The target is superoxide dismutase.

Target sequence: MTHQLPVLPYAYNALEPYIDAKTMEVHHSKHHQAYVDNLNKALAGTAFENTPLKEVLSSISTQHLAVRNNGGGHYNHSFFWNLLQPGGAKEPGAALAKAIDDSFGSLETFKKQFADAATGRFGSGWAWLVLTDNKKLEITSTANQDNPLMDIAALKGTPILALDVWEHAYYLHYQNRRADYITAFWNVVNWDVADKNFQQKGF

Starting binder: MKKEERKRLDKFLEKANEFDDFLHIDEFAEEIERTAKELEEIAEGFSPKIRGYMLAMAEAFRKGDNLKLLAEQDKLEEYAKTL

A model of the two together, with the target as the first chain:
């Protein structure tokens, strides 16, 4: 099975003014494409060449770093594009909203804690909202292209939200102002997608 | 490995992983070379075998060779576990 760059179901300018069209074009067509190409090269001729991506990630401890880095990169960016689909709900649906209230006290408190995790990720990485196996919502961050599906993850579970805090995700528009990028993120989250992820029917 | 040496190795690895931000295109050539030199400088304080892997990673970084960089990192981390 050859992994493919997903076609975006929206135009590169669809997330303006929060994520600029040039960033979307470079991030999708160059950065994500490179992860796909390198992943295919790293898997070629191995026993895992035809293994579905999520299954590769769940046993990432048995893989070389090229598979970990590029497989994680491919998954993380595919998840991220899907999460940002325009035209979705601006708030979580009832079930996710209740789970957020139960875990964090309020949506507002959740957003602050998530932003703190995204800001506090030293170096390159991702911030996540995760549904754990015991059905609790937790916030975490991961280095580089690691993610909560990996068997090596400190916090494992179903990703609900993700925010890419690699500089390539925001630097053309925001430069060193990561906090402004994080604030802008809340304007482009598709909460219908987050609801699907919470119900374990998403990406 | 000693605690201080591990911190220096982790700094090296973190900086090497900035690879993906550069895409190794002409407009980042100065940053790529500056980063490769920083990687080489960090490597100077390590034993010959560890330094060998680190310098191979710095060269792969300079050349934009993602798969070589990560292959050398695999070897480095595997060896570091024996220390």
């Amino acid at each position: 099975m050859t992994h493919q760059l997903p076609v975006l179901p929206y135009a590169y300018n669809a997330l303006e003014p929060y994520i600029d069209a040039k960033t979307m074009e470079v991030h999708h067509s160059k950065h994500h494409q490179a992860y796909v190409d390198n992943l295919n090269k790293a898997l070629a001729g191995t026993a895992f060449e035809n293994t579905p991506l999520k299954e590769v990630l769940s046993s990432i401890s048995t893989q070389h770093l090229a598979v970990r880095n590029n497989g994680g990169g491919h998954y993380n960016h595919s998840f991220f594009w899907n999460l940002l689909q325009p035209g979705g709900a601006k708030e979580p649906g009832a079930a996710l909203a209740k789970a957020i209230d139960d875990s964090f006290g309020s949506l507002e408190t959740f957003k602050k804690q998530f932003a703190d995790a995204a800001t506090g990720r030293f170096g390159s990485g991702w911030a996540w909202l995760v549904l754990t196996d015991n059905k609790k919502l937790e916030i975490t961050s991961t280095a580089n292209q690691d993610n909560p599906l990996m068997d090596i993850a400190a916090l494992k579970g179903t990703p609900i939200l993700a925010l890419d805090v690699w500089e390539h995700a925001y630097y053309l528009h925001y430069q060193n102002r990561r906090a402004d990028y994080i604030t802008a993120f809340w304007n482009v989250v598709n909460w219908d997608v987050a609801d699907k992820n919470f119900q374990q029917k998403g990406f | 490995m000693k605690k201080e040496e591990r911190k220096r190795l982790d700094k090296f690895l973190e900086k090497a992983n900035e690879f993906d931000d550069f895409l190794h295109i002409d407009e980042f050539a100065e940053e790529i070379e500056r980063t490769a030199k920083e990687l080489e400088e960090i490597a100077e304080g390590f034993s010959p075998k560890i330094r060998g892997y680190m310098l191979a990673m710095a060269e792969a970084f300079r050349k934009g060779d993602n798969l070589k960089l990560l292959a050398e990192q695999d070897k480095l981390e595997e060896y570091a576990k024996t220390l």

Every structure and binding outcome here is computed, not measured.

## Mutant 1

What does Asn66→Pro do in helix 4 of the starting binder, the parent?

Prediction: It is severely damaging. Asn66 rests against target Asn38 and hydrogen-bonds to target Asn70, whereas the mutant cannot be placed reliably. Proline lacks the side-chain amide and may also distort the helix.

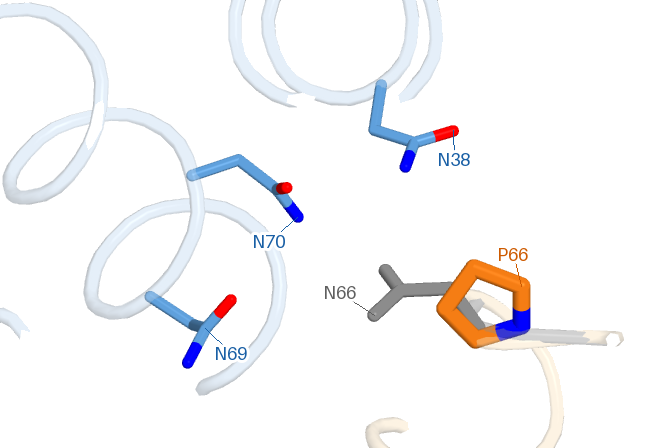
Asn66→Pro overlaid on the parent's pose, old side chain gray and new orange, with target Asn38, Asn69 and Asn70 in blue. Only one of the repeated predictions is pictured each time, with dashes for its possible hydrogen bonds; the text counts only contacts that most of the models share.

## Mutant 2

How does Leu67→Glu fare, one step along helix 4?

Prediction: The damage is large. Leu67 lies against target Asn38 and Lys41. Glutamate could in principle pair with that lysine, but no dependable complex emerges, suggesting that nonpolar packing matters more here.

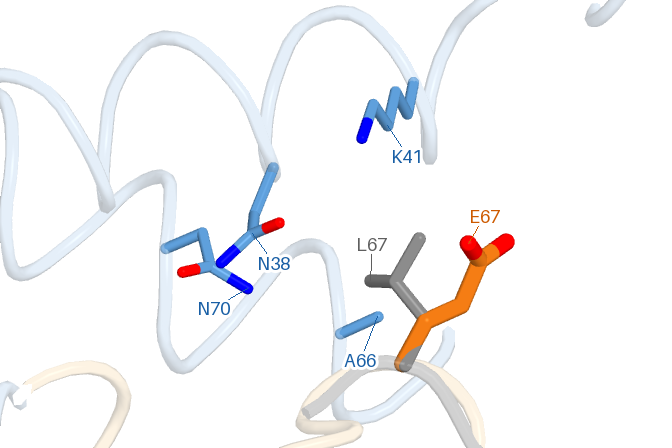
Leu67→Glu overlaid on the parent's pose, beside target Asn38 and Lys41.

## Mutant 3

What about the uncharged Leu67→Asn?

Prediction: This too is very damaging, and the binding mode becomes uncertain. Charge alone therefore seems not to be the problem, since both polar replacements remove leucine's hydrocarbon surface.

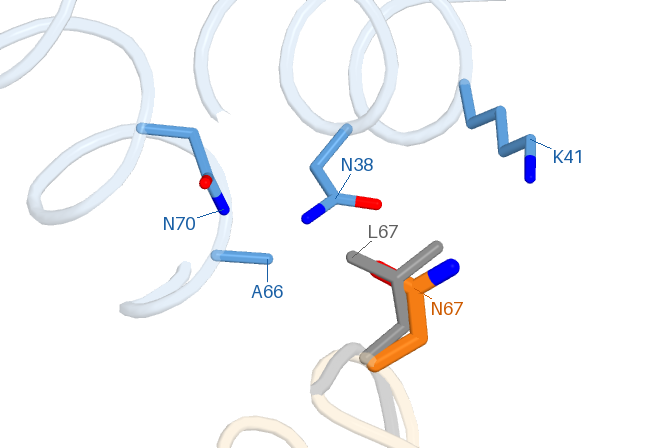
Leu67→Asn superimposed on the parent's pose, near target Asn38 and Lys41.

## Mutant 4

What follows from combining Glu14→Arg, Leu23→Phe and Asp74→Asn?

Prediction: The combination is damaging. In helix 1, Arg14 only grazes target Phe122, where glutamate had packed. Loop residue 23 stays marginal, brushing target His31 and now Lys30. In helix 4, Asn74 still meets target Leu65 but loses the hydrogen bond to its backbone and the contact with target His64. Those losses may contribute, though no edit is isolated.

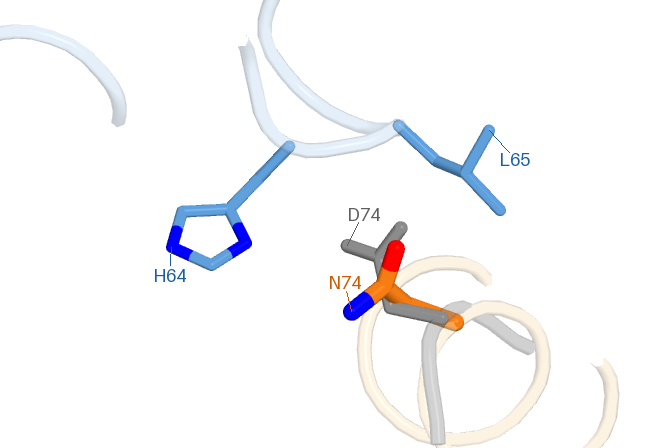
Asp74→Asn with target His64 and Leu65.

## Mutant 5

How does helix 4 respond to Leu70→Val?

Prediction: The edit does heavy damage. Leu70 sits against target Leu65, Ala66 and Asn69, and with valine the binder has no convincing placement. A shorter, β-branched side chain probably covers this patch less well, and it is less suited to a helix.

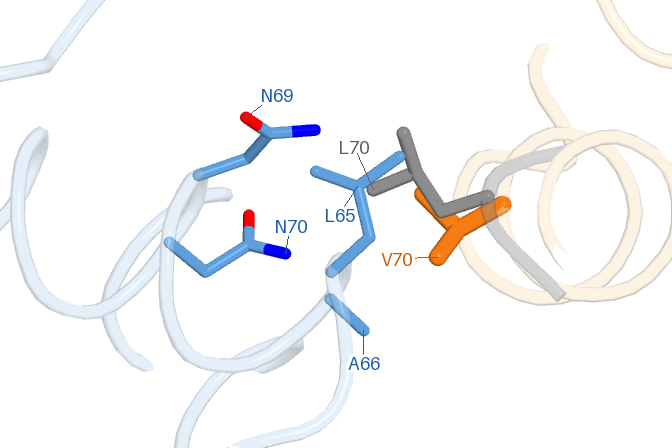
Leu70→Val with target Leu65, Ala66 and Asn69.

## Mutant 6

What happens with Glu14→Leu, Asn66→Arg and Gln73→Arg?

Prediction: Together they are highly damaging. In the parent, Glu14 meets target Phe122, Asn66 bonds to target Asn70, and Gln73 in helix 4 touches target Leu65. Long, charged arginines may fit poorly, but without a trustworthy complex the cause stays open.

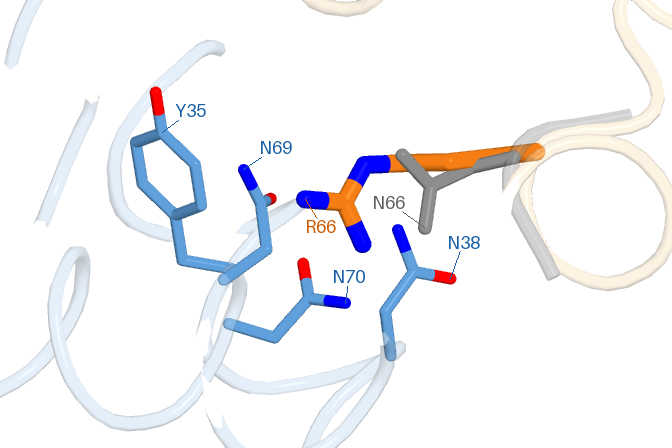
Asn66→Arg overlaid on the parent's pose, among target Tyr35, Asn38, Asn69 and Asn70.

## Mutant 7

How do the hydrophobic edits Glu14→Val, Asn17→Val and Leu67→Phe fare?

Prediction: Severe damage results. The original residues contact target Phe122, Asn144 and the Asn38–Lys41 patch, respectively, while the mutant's contacts are uncertain. Two valines could weaken helix 1, or phenylalanine could crowd its site.

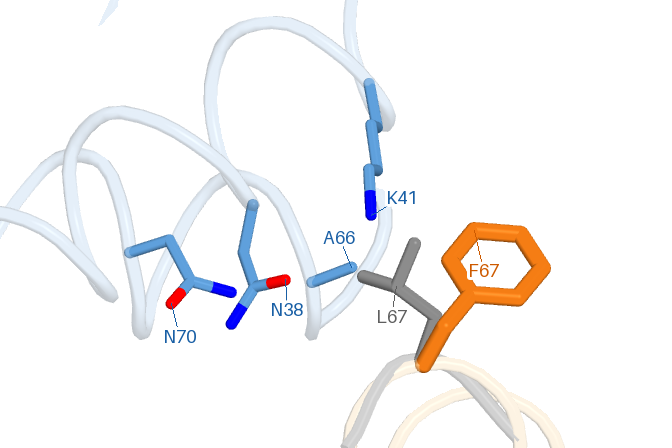
Leu67→Phe laid onto the parent's pose, by target Asn38 and Lys41.

## Mutant 8

What is the effect of Asp20→Tyr, Asn66→Pro and Leu70→Glu?

Prediction: The set is damaging, with no reliable docking. In helix 1, Asp20 hydrogen-bonds to target Tyr35 and lies against target Trp166, where tyrosine may be too bulky. Glu70 would bring charge to a largely nonpolar patch. The contacts do not explain why the loss is smaller than with Asn66→Pro alone.

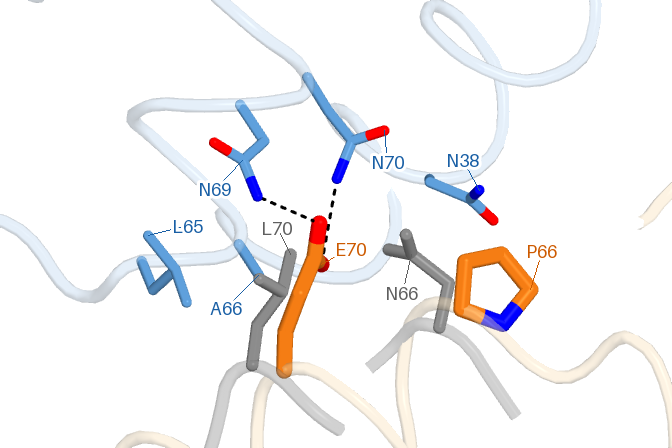
Leu70→Glu and Asn66→Pro with target Asn38, Leu65, Ala66, Asn69 and Asn70.

## Mutant 9

Where do Asp20→Ser, Asp21→Phe and Gln73→Phe lead?

Prediction: They are strongly damaging, leaving the binder's position unresolved. Asp21, in helix 1, touches target Trp166 and hydrogen-bonds to both the side chain and backbone of target His168. Replacing it removes a like charge near target Glu167, but losing both aspartates' bonds may outweigh that relief. The share of Phe73 is unknown.

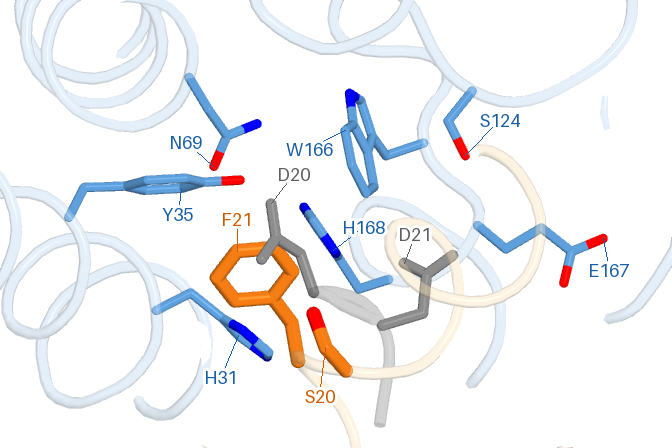
Asp21→Phe and Asp20→Ser with target Tyr35, Trp166, Glu167 and His168.

## Mutant 10

What about Asp20→Pro, Asp21→Ala and Leu70→Lys?

Prediction: The damage is again large, and no credible complex forms. Neither the proline nor the alanine side chain can bond to target Tyr35 or His168, and lysine would put a charge beside target Leu65. Any of these could be responsible.

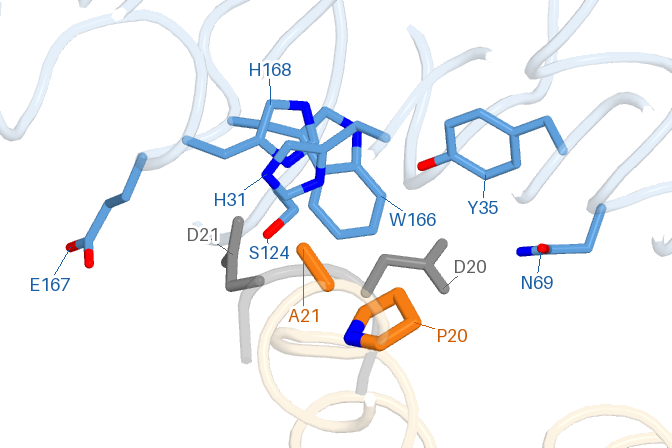
Asp21→Ala and Asp20→Pro overlaid on the parent's pose, near target His31, Tyr35, Trp166 and His168.

## Mutant 11

What does shortening a side chain with Leu67→Ala do?

Prediction: It proves very damaging, and the docking is uncertain. Alanine is nonpolar and favors helices, so the likely shortcoming is its reach toward target Asn38 and Lys41.

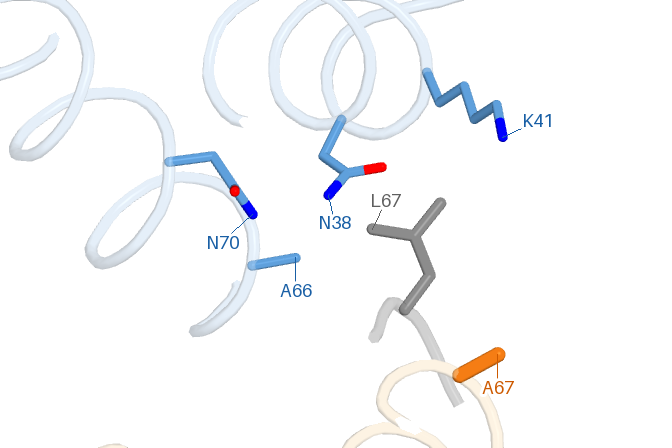
Leu67→Ala with target Asn38 and Lys41.

## Mutant 12

How does the binder take Leu23→Ser, Asn66→Arg and Asp74→Tyr?

Prediction: The trio is severely damaging. Leu23 only skims target His31, whereas Asn66 and Asp74 hydrogen-bond to target Asn70 and Leu65. That makes the helix 4 edits plausible causes, though there is no dependable structure to check.

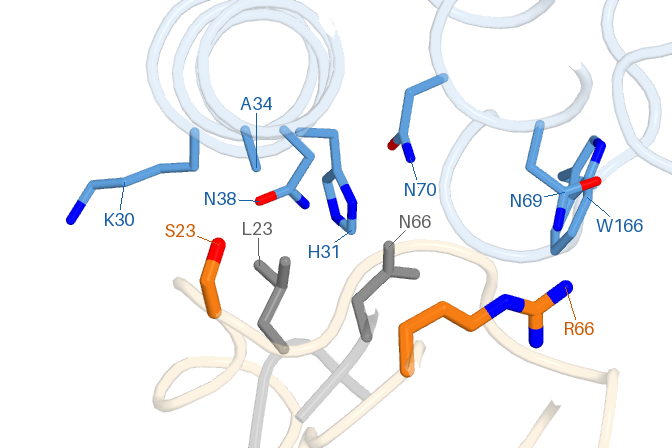
Asn66→Arg and Leu23→Ser with target Lys30, His31, Asn38 and Asn70.

## Mutant 13

What does Asp74→Tyr do alone?

Prediction: Even alone it does great damage, leaving no clear binding mode. Aspartate fits against target His64 and Leu65 and bonds to the latter's backbone, a short-range arrangement that a large ring probably cannot reproduce.

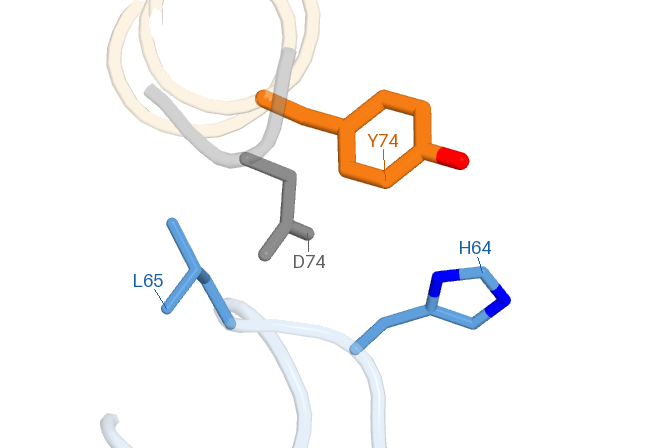
Asp74→Tyr with target His64 and Leu65.

## Mutant 14

And Asp74→Leu, closer to the original size?

Prediction: Leucine is also highly damaging, with the binder's placement in doubt. Its side chain cannot accept a hydrogen bond, which supports the inference that the link to target Leu65's backbone matters.

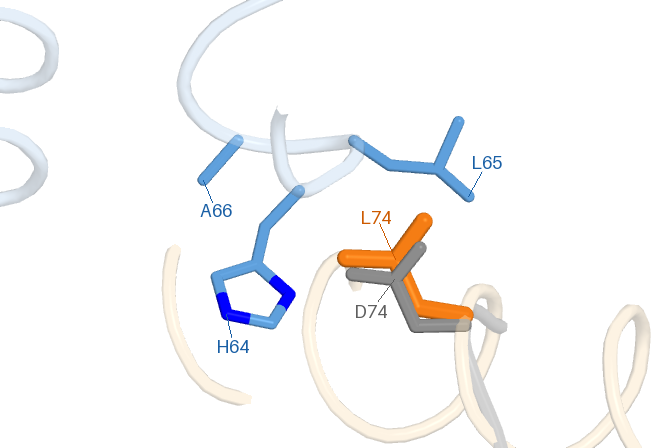
Asp74→Leu superimposed on the parent's pose, beside target His64, Leu65 and Ala66.

## Mutant 15

What comes of Gln73→Tyr in helix 4?

Prediction: It is strongly advantageous, and this mutant replaces the starting binder as the parent. Like glutamine, tyrosine leans on target Leu65, but its ring may cover that nonpolar side chain better. Elsewhere, the backbones of binder Asp20 and Leu23 gain hydrogen bonds to target His168 and His31, respectively. Binder Ile25 also meets that His168, while Glu14 leaves target Phe122. The benefit may thus come partly from a resettling of the whole interface.

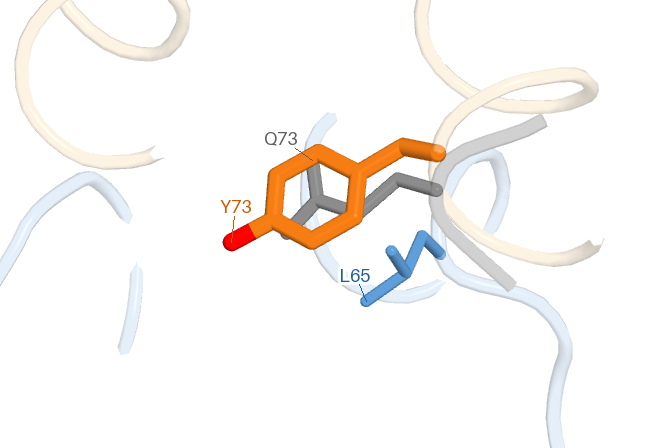
Gln73→Tyr with target Leu65.

## Mutant 16

With Tyr73 in place, how does the loop edit Leu23→Ala fare?

Prediction: It is very damaging. Ala23 touches target His31 but lacks the backbone hydrogen bond to it, and binder Ile25 loses contact with target Leu172. A new bond from Asp20 to target Asn69 does not compensate. Leucine may help hold the loop in shape, so a side chain can matter even when the backbone makes the contact.

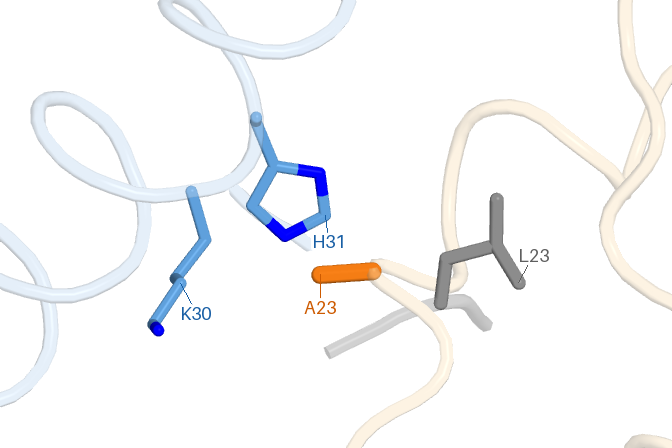
Leu23→Ala with target Lys30 and His31.

## Mutant 17

What does the isomer swap Leu67→Ile do to the same parent?

Prediction: The damage is large. Isoleucine still contacts target Asn38 and Lys41, but binder Asn17 loses target Asn144, while Asp20 gains a bond to target Asn69 and Ile25 reaches target Val26. These contacts do not readily explain the size of the loss. Branching nearer the backbone may shift how helix 4 sits.

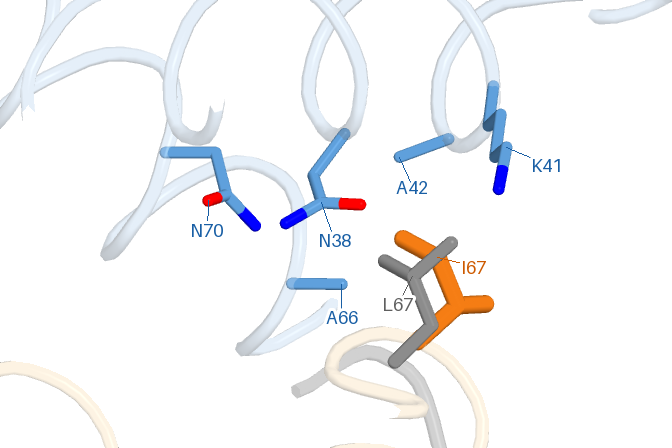
Leu67→Ile with target Asn38, Lys41 and Ala42.

## Mutant 18

What results from Leu9→Ile, His24→Phe and Leu70→Phe?

Prediction: The combination is advantageous, and all three edits are kept. Residue 9 in helix 1 has no lasting target contact before or after. In the loop, Phe24 retains histidine's contacts with target Lys30 and His31 and adds target Ala34. Phe70 covers target Leu65, Ala66 and Asn69, as leucine did, and binder Asp20 gains a bond to that Asn69. The rings may pack more fully, but no single edit can take the credit.

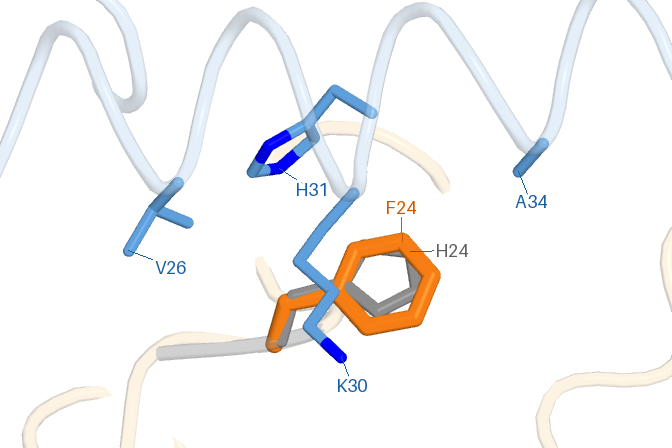
His24→Phe with target Val26, Lys30, His31 and Ala34.

## What the target favors

The best design carries Leu9→Ile, His24→Phe, Leu70→Phe and Gln73→Tyr, a set predicted to be strongly advantageous over the start.

Final binder: MKKEERKRIDKFLEKANEFDDFLFIDEFAEEIERTAKELEEIAEGFSPKIRGYMLAMAEAFRKGDNLKLFAEYDKLEEYAKTL

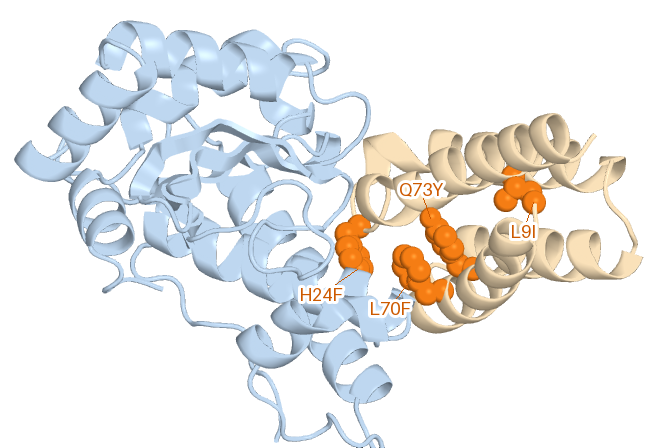
The final complex, with the target pale blue, the binder pale orange and side chains that differ from the start as orange spheres.

The predictions favor a binder with two main contact regions. In helix 4, they favor nonpolar cover around target Leu65, from Tyr73, the one isolated gain, and leucine or phenylalanine at 70. Beside these, binder Asn66 and Asp74 supply short polar side chains that bond to target Asn69 and Asn70, and to target His64 and Leu65, respectively. Binder position 67 prefers leucine against target Asn38 and Lys41, even over isoleucine.

In helix 1, binder Asp20 and Asp21 form hydrogen bonds with target Tyr35 and His168 and lie against target Trp166, although they are only ever replaced alongside other edits. The following loop does best with Leu23, Phe24 and Ile25 around target His31, and binder Glu27 and Phe28 in helix 2 extend the contact to target Leu172 and Tyr171.

The predictions argue against proline at binder position 66, smaller side chains at 23 or 70, small, polar or β-branched ones at 67, and leucine or tyrosine in place of the hydrogen-bonding Asp74.